The target is RNA polymerase subunit sigma-70 from Weissella, possibly just one domain of it.

Target sequence: MLSILEQEKELDVKQKQKNVKEFFEKELPIIMIRAHTSYIDLESPLIDDMPKVKHNDNTTDTKLTVYMQSKIWLSQILEAMQAVPERPRAFLKYQYLQRLKWLEIEDITGYSSRSGLHFLNQGFISFANAFVDIYDFRAWLN

Starting nanobody, numbered sequentially along the chain: QVQLQESGGGLVQAGGSLRLSCAASGSDISKLSVGWYRQAPGKQREFVAISYKGEEGFAGSVKGRFTISRDNAKNTVYLQMNSLEPEDTAVYYCNVNKLKVEYWGQGTQVTVSA

Every structure here is computed, and each effect on binding comes from a calculated assessment of the interface, with no experiment behind it.

The first variant combines E55D in CDR2 with N97K in CDR3, and it ranks higher than the starting design. The shorter Asp55 leaves the target's Ile47 for Met50 and Asp49, despite sharing the latter's charge. Lys97 keeps the old asparagine's contact with target Gln69 but not with Trp73. Nearby, the binder's Leu99 loses target Phe131 and gains a backbone hydrogen bond with Ile134. Neither mutation can be credited alone, and both enter the reference, our best design so far.

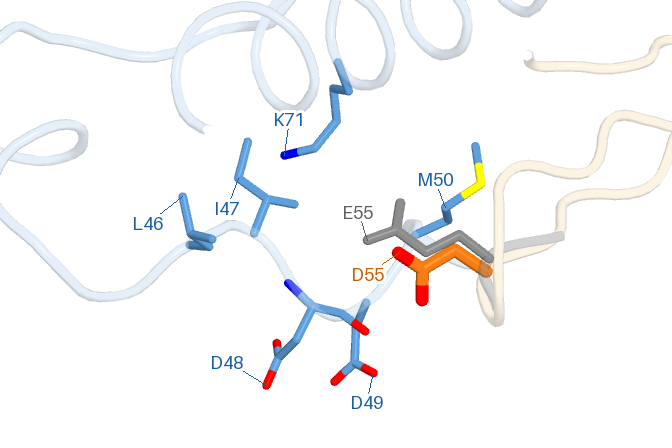
E55D near target Ile47, Asp49 and Met50, with the old side chain in gray, the new one in orange and target residues in blue. Each close-up shows one of several predicted models, with close polar atoms joined by dashes; only those that persist from model to model count as bonds in the text.

With K98R, in CDR3, the modelled interaction gets weaker. Arginine, like lysine, hydrogen bonds to the backbone of target Asp133 and rests against Asp133 and Ile134. Charge and partners are unchanged, so these contacts do not explain the decline.

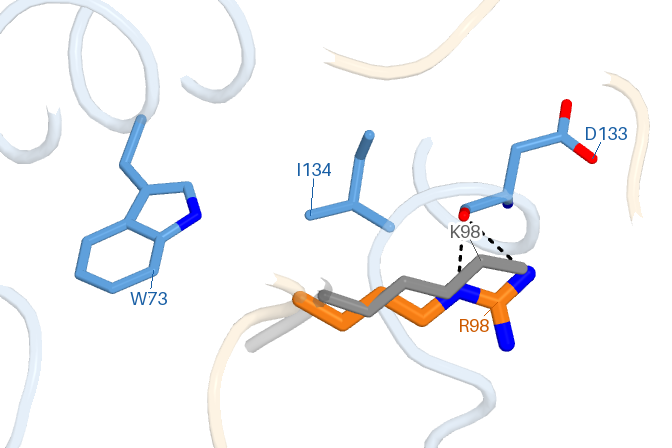
K98R beside target Trp73, Asp133 and Ile134.

Next door, L99H ranks far lower. Histidine keeps the target's Phe23 and Tyr135 and the backbone bond to Ile134, but exchanges Trp140 for Glu27. A polar ring is probably a poor substitute for leucine among these largely hydrophobic neighbours.

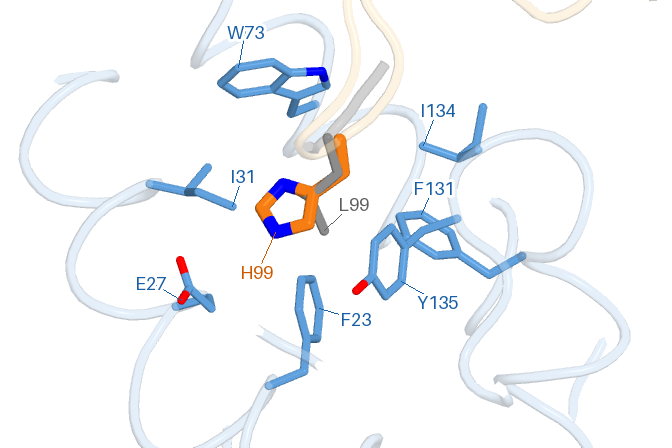
L99H among target Phe23, Glu27, Trp73, Ile134 and Tyr135.

Pairing K31Y in CDR1 with K100F in CDR3 gives a weaker modelled interaction. Tyr31 still bonds through its backbone to target Gln76, but the salt bridge to Asp133 is gone. Phe100 lies against target Glu27, Tyr135 and Leu141, without the salt bridge that lysine made to Glu27. Either lost charge pair could contribute.

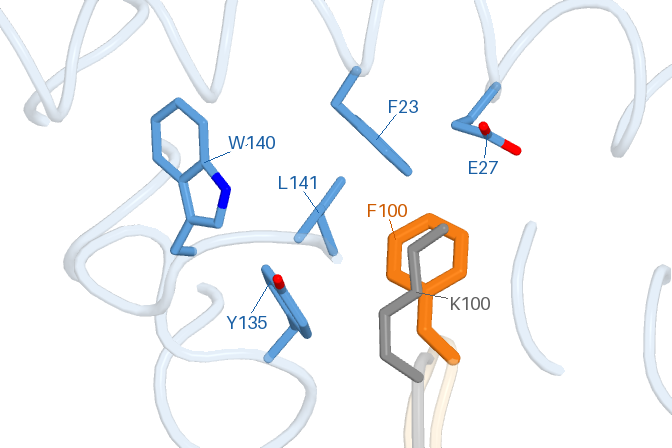
K100F with target Glu27, Tyr135, Trp140 and Leu141.

Y52L and F58I, both in CDR2, rank far lower together. The binder can no longer be placed reliably on the target, so we have only the old contacts to reason from. Tyr52 covers target Ile72 and Gln76 and hydrogen bonds to Glu79, whereas Phe58 just grazes Leu64. That makes the tyrosine the likelier loss, though the pair cannot prove it.

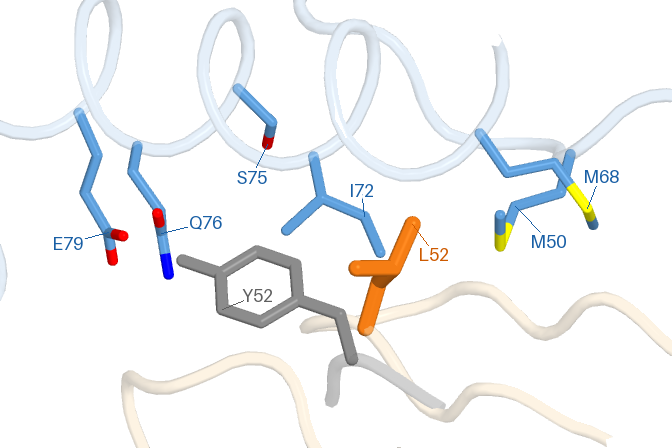
Y52L laid onto the reference pose, near target Ile72, Gln76 and Glu79.

For S33K, in CDR1, the modelled interaction becomes much weaker, and again no dependable pose emerges. The original serine hydrogen bonds to target Gln69 and sits against Ile72. A long, charged lysine probably cannot be accommodated so close to this helix.

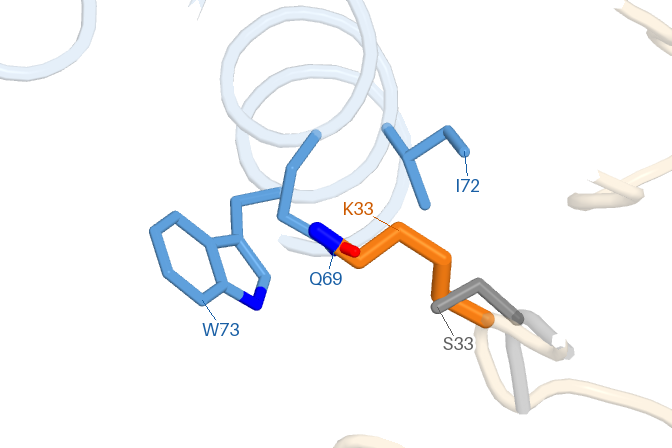
S33K laid onto the reference pose, facing target Gln69, Ile72 and Trp73.

The next variant, L32Y in CDR1 with G57L in CDR2, ranks far lower and leaves the binder's placement uncertain. In the reference, Leu32 only brushes target Gln76, Asp133 and Ile134, and Gly57 is similarly marginal at Met50 and Met68. Light contact need not mean spare room: the added bulk may crowd the interface or distort a loop.

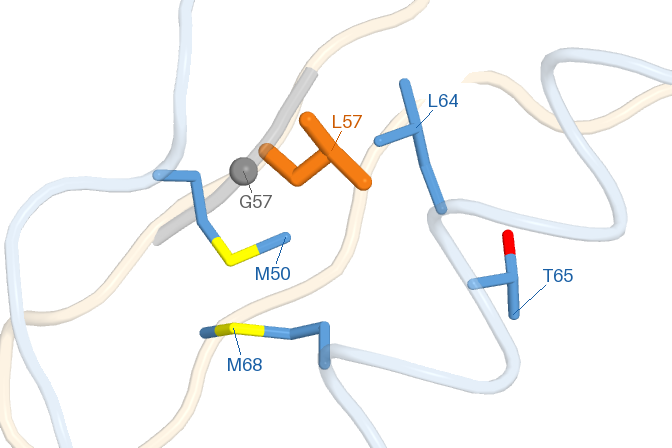
G57L near target Met50, Leu64, Thr65 and Met68.

K31R, Y52H and K98R together make the modelled interaction much weaker. Arg31 preserves the salt bridge to target Asp133. His52 stays on target Ile72 and hydrogen bonds to Gln76, but loses the bond to Glu79. Arg98 retains Ile134 while letting go of Asp133. K98R was already unfavorable alone, and the shorter ring at position 52 plausibly adds to the cost.

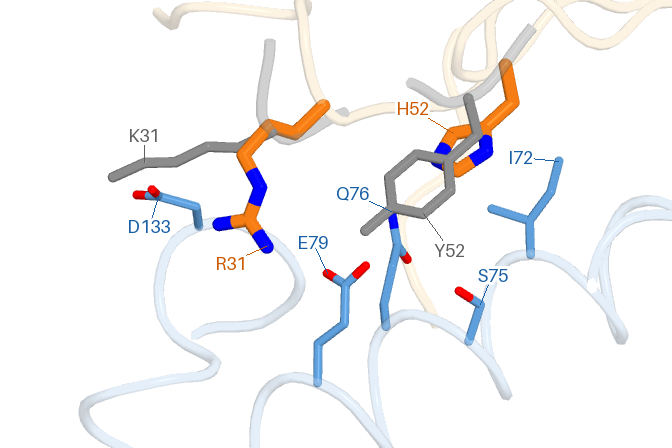
K31R and Y52H with target Ile72, Gln76, Glu79 and Asp133.

Another triple, K31Y, S33M and K98V, ranks far lower, with no trustworthy complex to inspect. It removes the serine that bonds to target Gln69 and both lysines that engage Asp133. Crowding at position 33 would fit the S33K result, but the three effects cannot be separated.

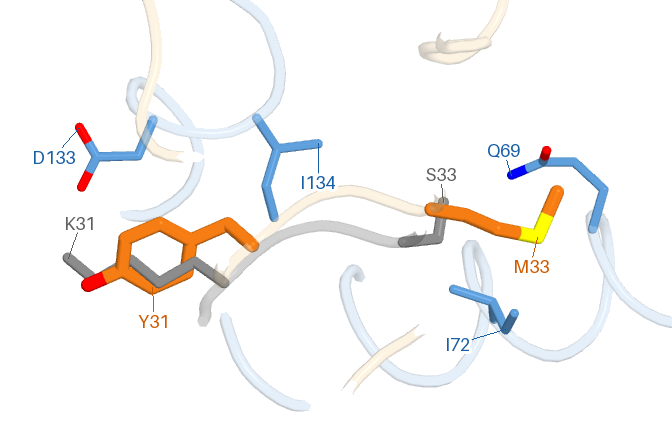
K31Y and S33M near target Gln69, Ile72, Asp133 and Ile134.

With K31H alone, the modelled interaction is essentially unchanged, and we keep the reference. Histidine gives up the salt bridge to target Asp133 while holding the backbone hydrogen bond to Gln76. That salt bridge therefore looks dispensable, which hints that the earlier variants mutated at position 31 suffered for other reasons.

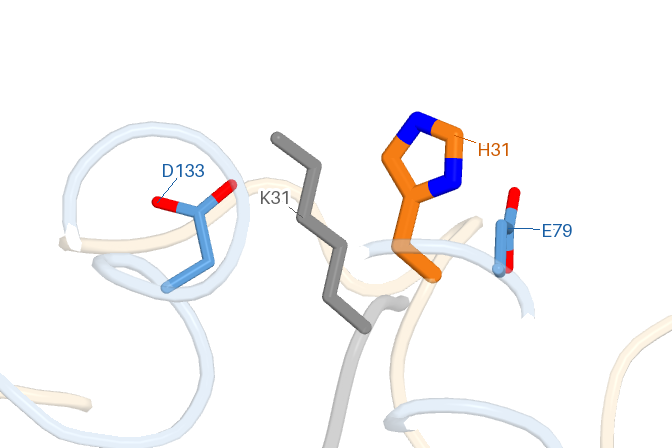
K31H beside target Glu79 and Asp133.

Back in CDR3, L99I ranks higher. Isoleucine keeps target Phe23, Tyr135 and the backbone bond to Ile134, and although it leaves Trp140, it now nestles against Trp73, Phe131 and Ile134. The binder's Lys97 also gains a backbone hydrogen bond to target Trp73. Leucine and isoleucine are equally large, so branching nearer the backbone probably suits this hydrophobic pocket better. This variant becomes the reference.

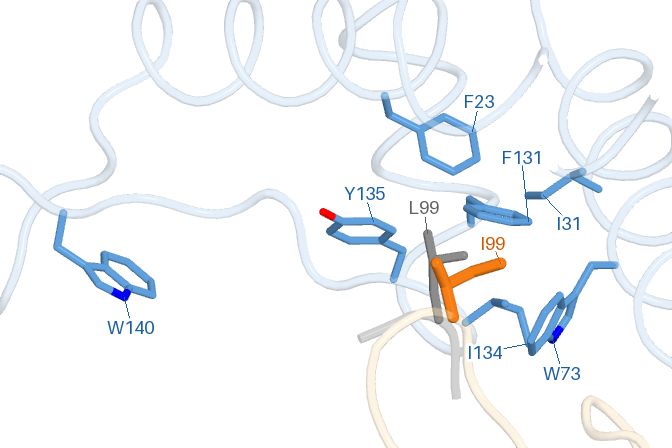
L99I among target Phe23, Trp73, Phe131, Ile134, Tyr135 and Trp140.

The modelled interaction weakens with K97I. Isoleucine retains the backbone bond to target Trp73 and leans against that residue, but loses lysine's contact with Gln69. A long, flexible side chain with a polar tip may be a better neighbour for that glutamine than a short, branched hydrocarbon.

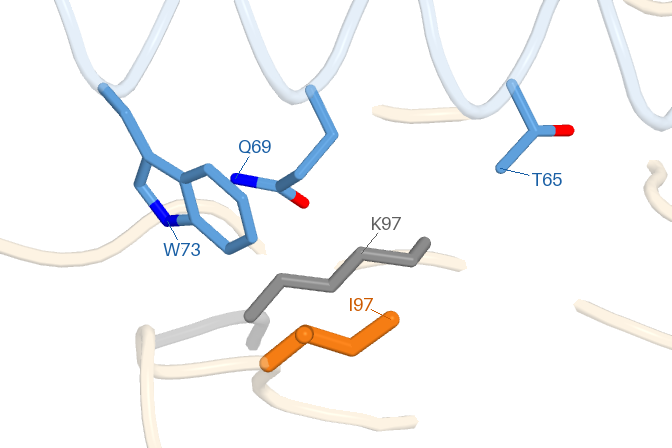
K97I near target Thr65, Gln69 and Trp73.

Y52D ranks far lower. Of the tyrosine's target partners, aspartate keeps only Ile72, losing Gln76 and the hydrogen bond to Glu79. The whole binder shifts, and its Ile99 loses the backbone bond to target Ile134. Aspartate is probably too short to cover this helix, and its charge is ill suited to nearby Glu79.

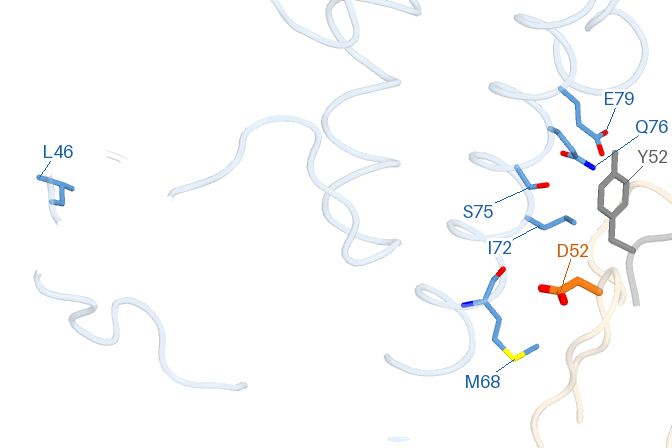
Y52D with target Ile72, Gln76 and Glu79.

Combining S33Y with E56V, in CDR2, leaves a much weaker modelled interaction. Tyr33 touches target Gln69 and Ile72 but lacks serine's hydrogen bond. Val56 makes only glancing contact with target Met50, where the glutamate had no stable partner. Position 33 is the natural suspect, since every larger residue tried there has come with a steep fall, although E56V may contribute.

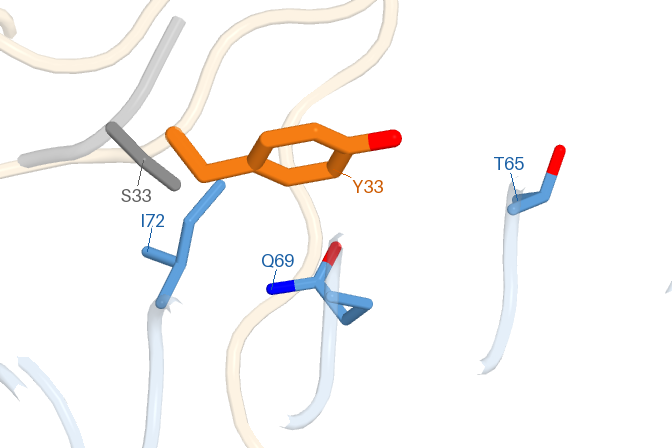
S33Y facing target Thr65, Gln69 and Ile72.

Now take S27N in CDR1, D55L in CDR2 and E102Q in CDR3, which together rank higher. Ser27 and Asp55 have no lasting target contacts in the reference. Asn27 now hydrogen bonds to target Asp133, and Leu55 settles among Ile47, Met50, Met68 and Ile72. Gln102, like the glutamate before it, stays out of steady contact. Giving that hydrophobic patch a nonpolar partner is an attractive explanation, but no mutation is isolated here. All three pass into the reference.

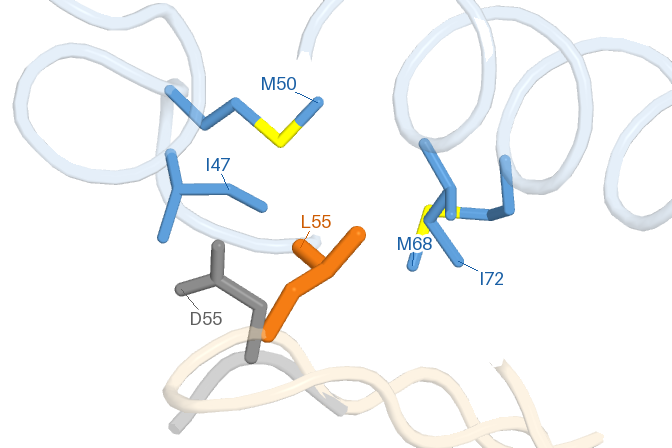
D55L among target Ile47, Met50, Met68 and Ile72, with the old binder laid onto the new pose.

With K53D, a charge reversal in CDR2, the modelled interaction gets much weaker. Lys53 forms a salt bridge with target Glu79, while aspartate finds no stable partner. The binder shifts, and its Tyr52 loses its own hydrogen bond to Glu79. Replacing attraction with repulsion probably unsettles this part of the interface.

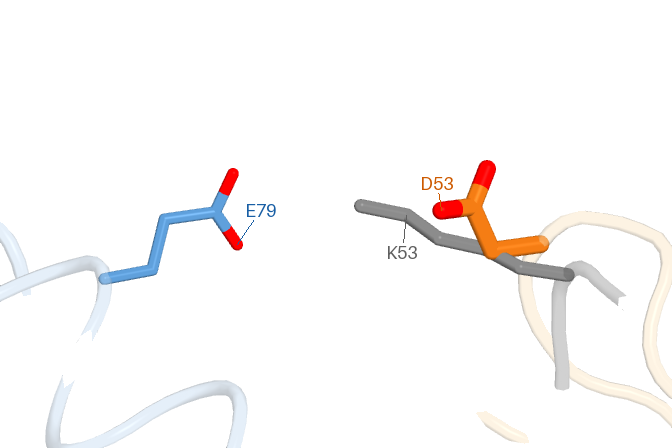
K53D beside target Glu79.

Y52Q ranks far lower, and the complex cannot be modelled with confidence. The tyrosine lies across target Ile72, Gln76 and Glu79 and hydrogen bonds to the last of them. Glutamine can form hydrogen bonds too, so polarity alone seems insufficient. The ring's broad surface and its reach probably both matter.

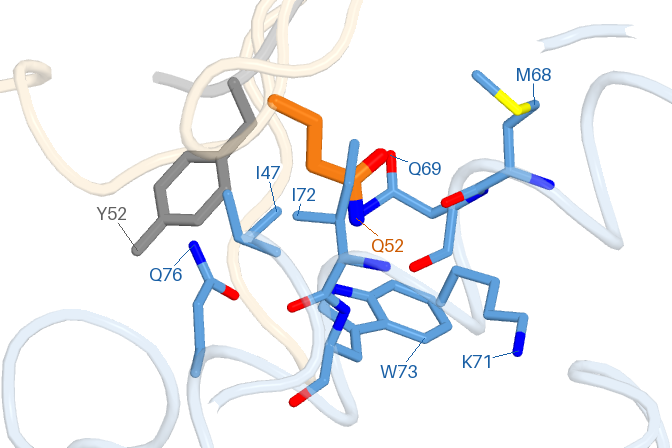
Y52Q laid onto the reference pose, near target Met68, Ile72 and Gln76.

I50G with A59I, both in CDR2, yields a much weaker modelled interaction and no convincing placement. Ile50 rests on target Met68, Gln69 and Ile72, and glycine removes that side chain entirely. Ala59 only skims target Asp61, where isoleucine adds bulk. A cavity at position 50 is a plausible cause, but crowding at 59 cannot be excluded.

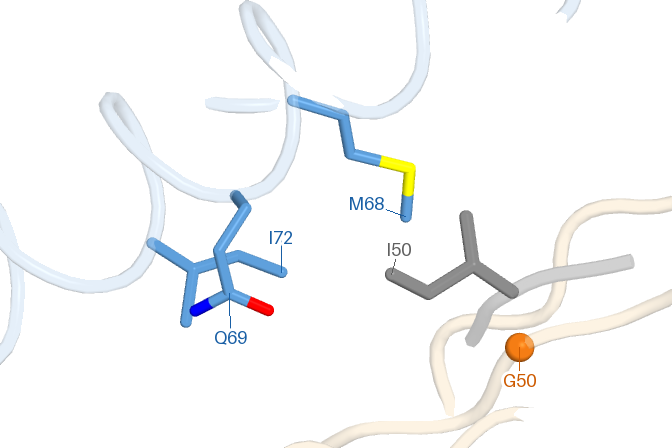
I50G opposite target Met68, Gln69 and Ile72.

The best design overall is thus the reference carrying S27N, E55L, N97K, L99I and E102Q relative to the start. It ranks far higher than the starting nanobody, and its interface is predicted with confidence.

Final sequence: QVQLQESGGGLVQAGGSLRLSCAASGNDISKLSVGWYRQAPGKQREFVAISYKGLEGFAGSVKGRFTISRDNAKNTVYLQMNSLEPEDTAVYYCNVKKIKVQYWGQGTQVTVSA

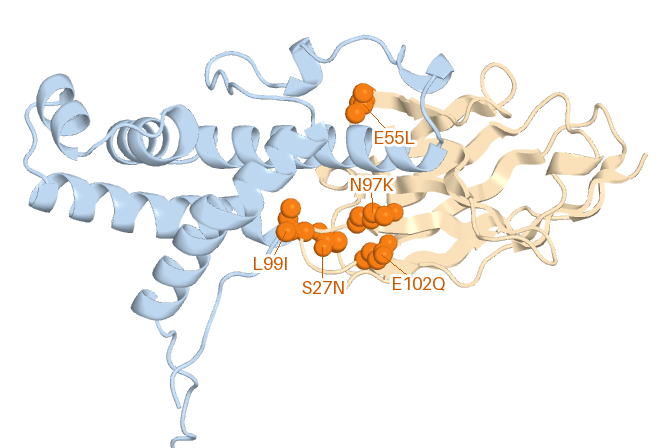
The whole final complex, with the target in pale blue, the binder in pale orange and side chains that differ from the start as orange spheres.

So what does this target want? The predictions favor hydrophobic side chains fitted to two patches. The pocket formed by target Phe23, Trp73, Phe131, Ile134 and Tyr135 prefers isoleucine at binder position 99. The surface around target Ile47, Met50, Met68 and Ile72 is covered by the binder's Leu55 and Ile50, though each is supported only by combined mutations.

Along the target helix from Gln69 to Glu79, the predictions favor a small hydrogen-bonding serine at binder position 33, lysine at 97, tyrosine at 52 and a positive charge at 53 to meet Glu79. Lysine is also preferred over arginine at binder position 98, beside target Asp133. The binder's Asn27 and Lys100 supply polar partners for target Asp133 and Glu27, with less certain individual value, while position 31 tolerates histidine without its salt bridge.

The changes to avoid, on these predictions, are extra bulk at binder position 33, loss of the tyrosine at 52, an acid facing target Glu79 and a polar ring in the pocket around binder position 99.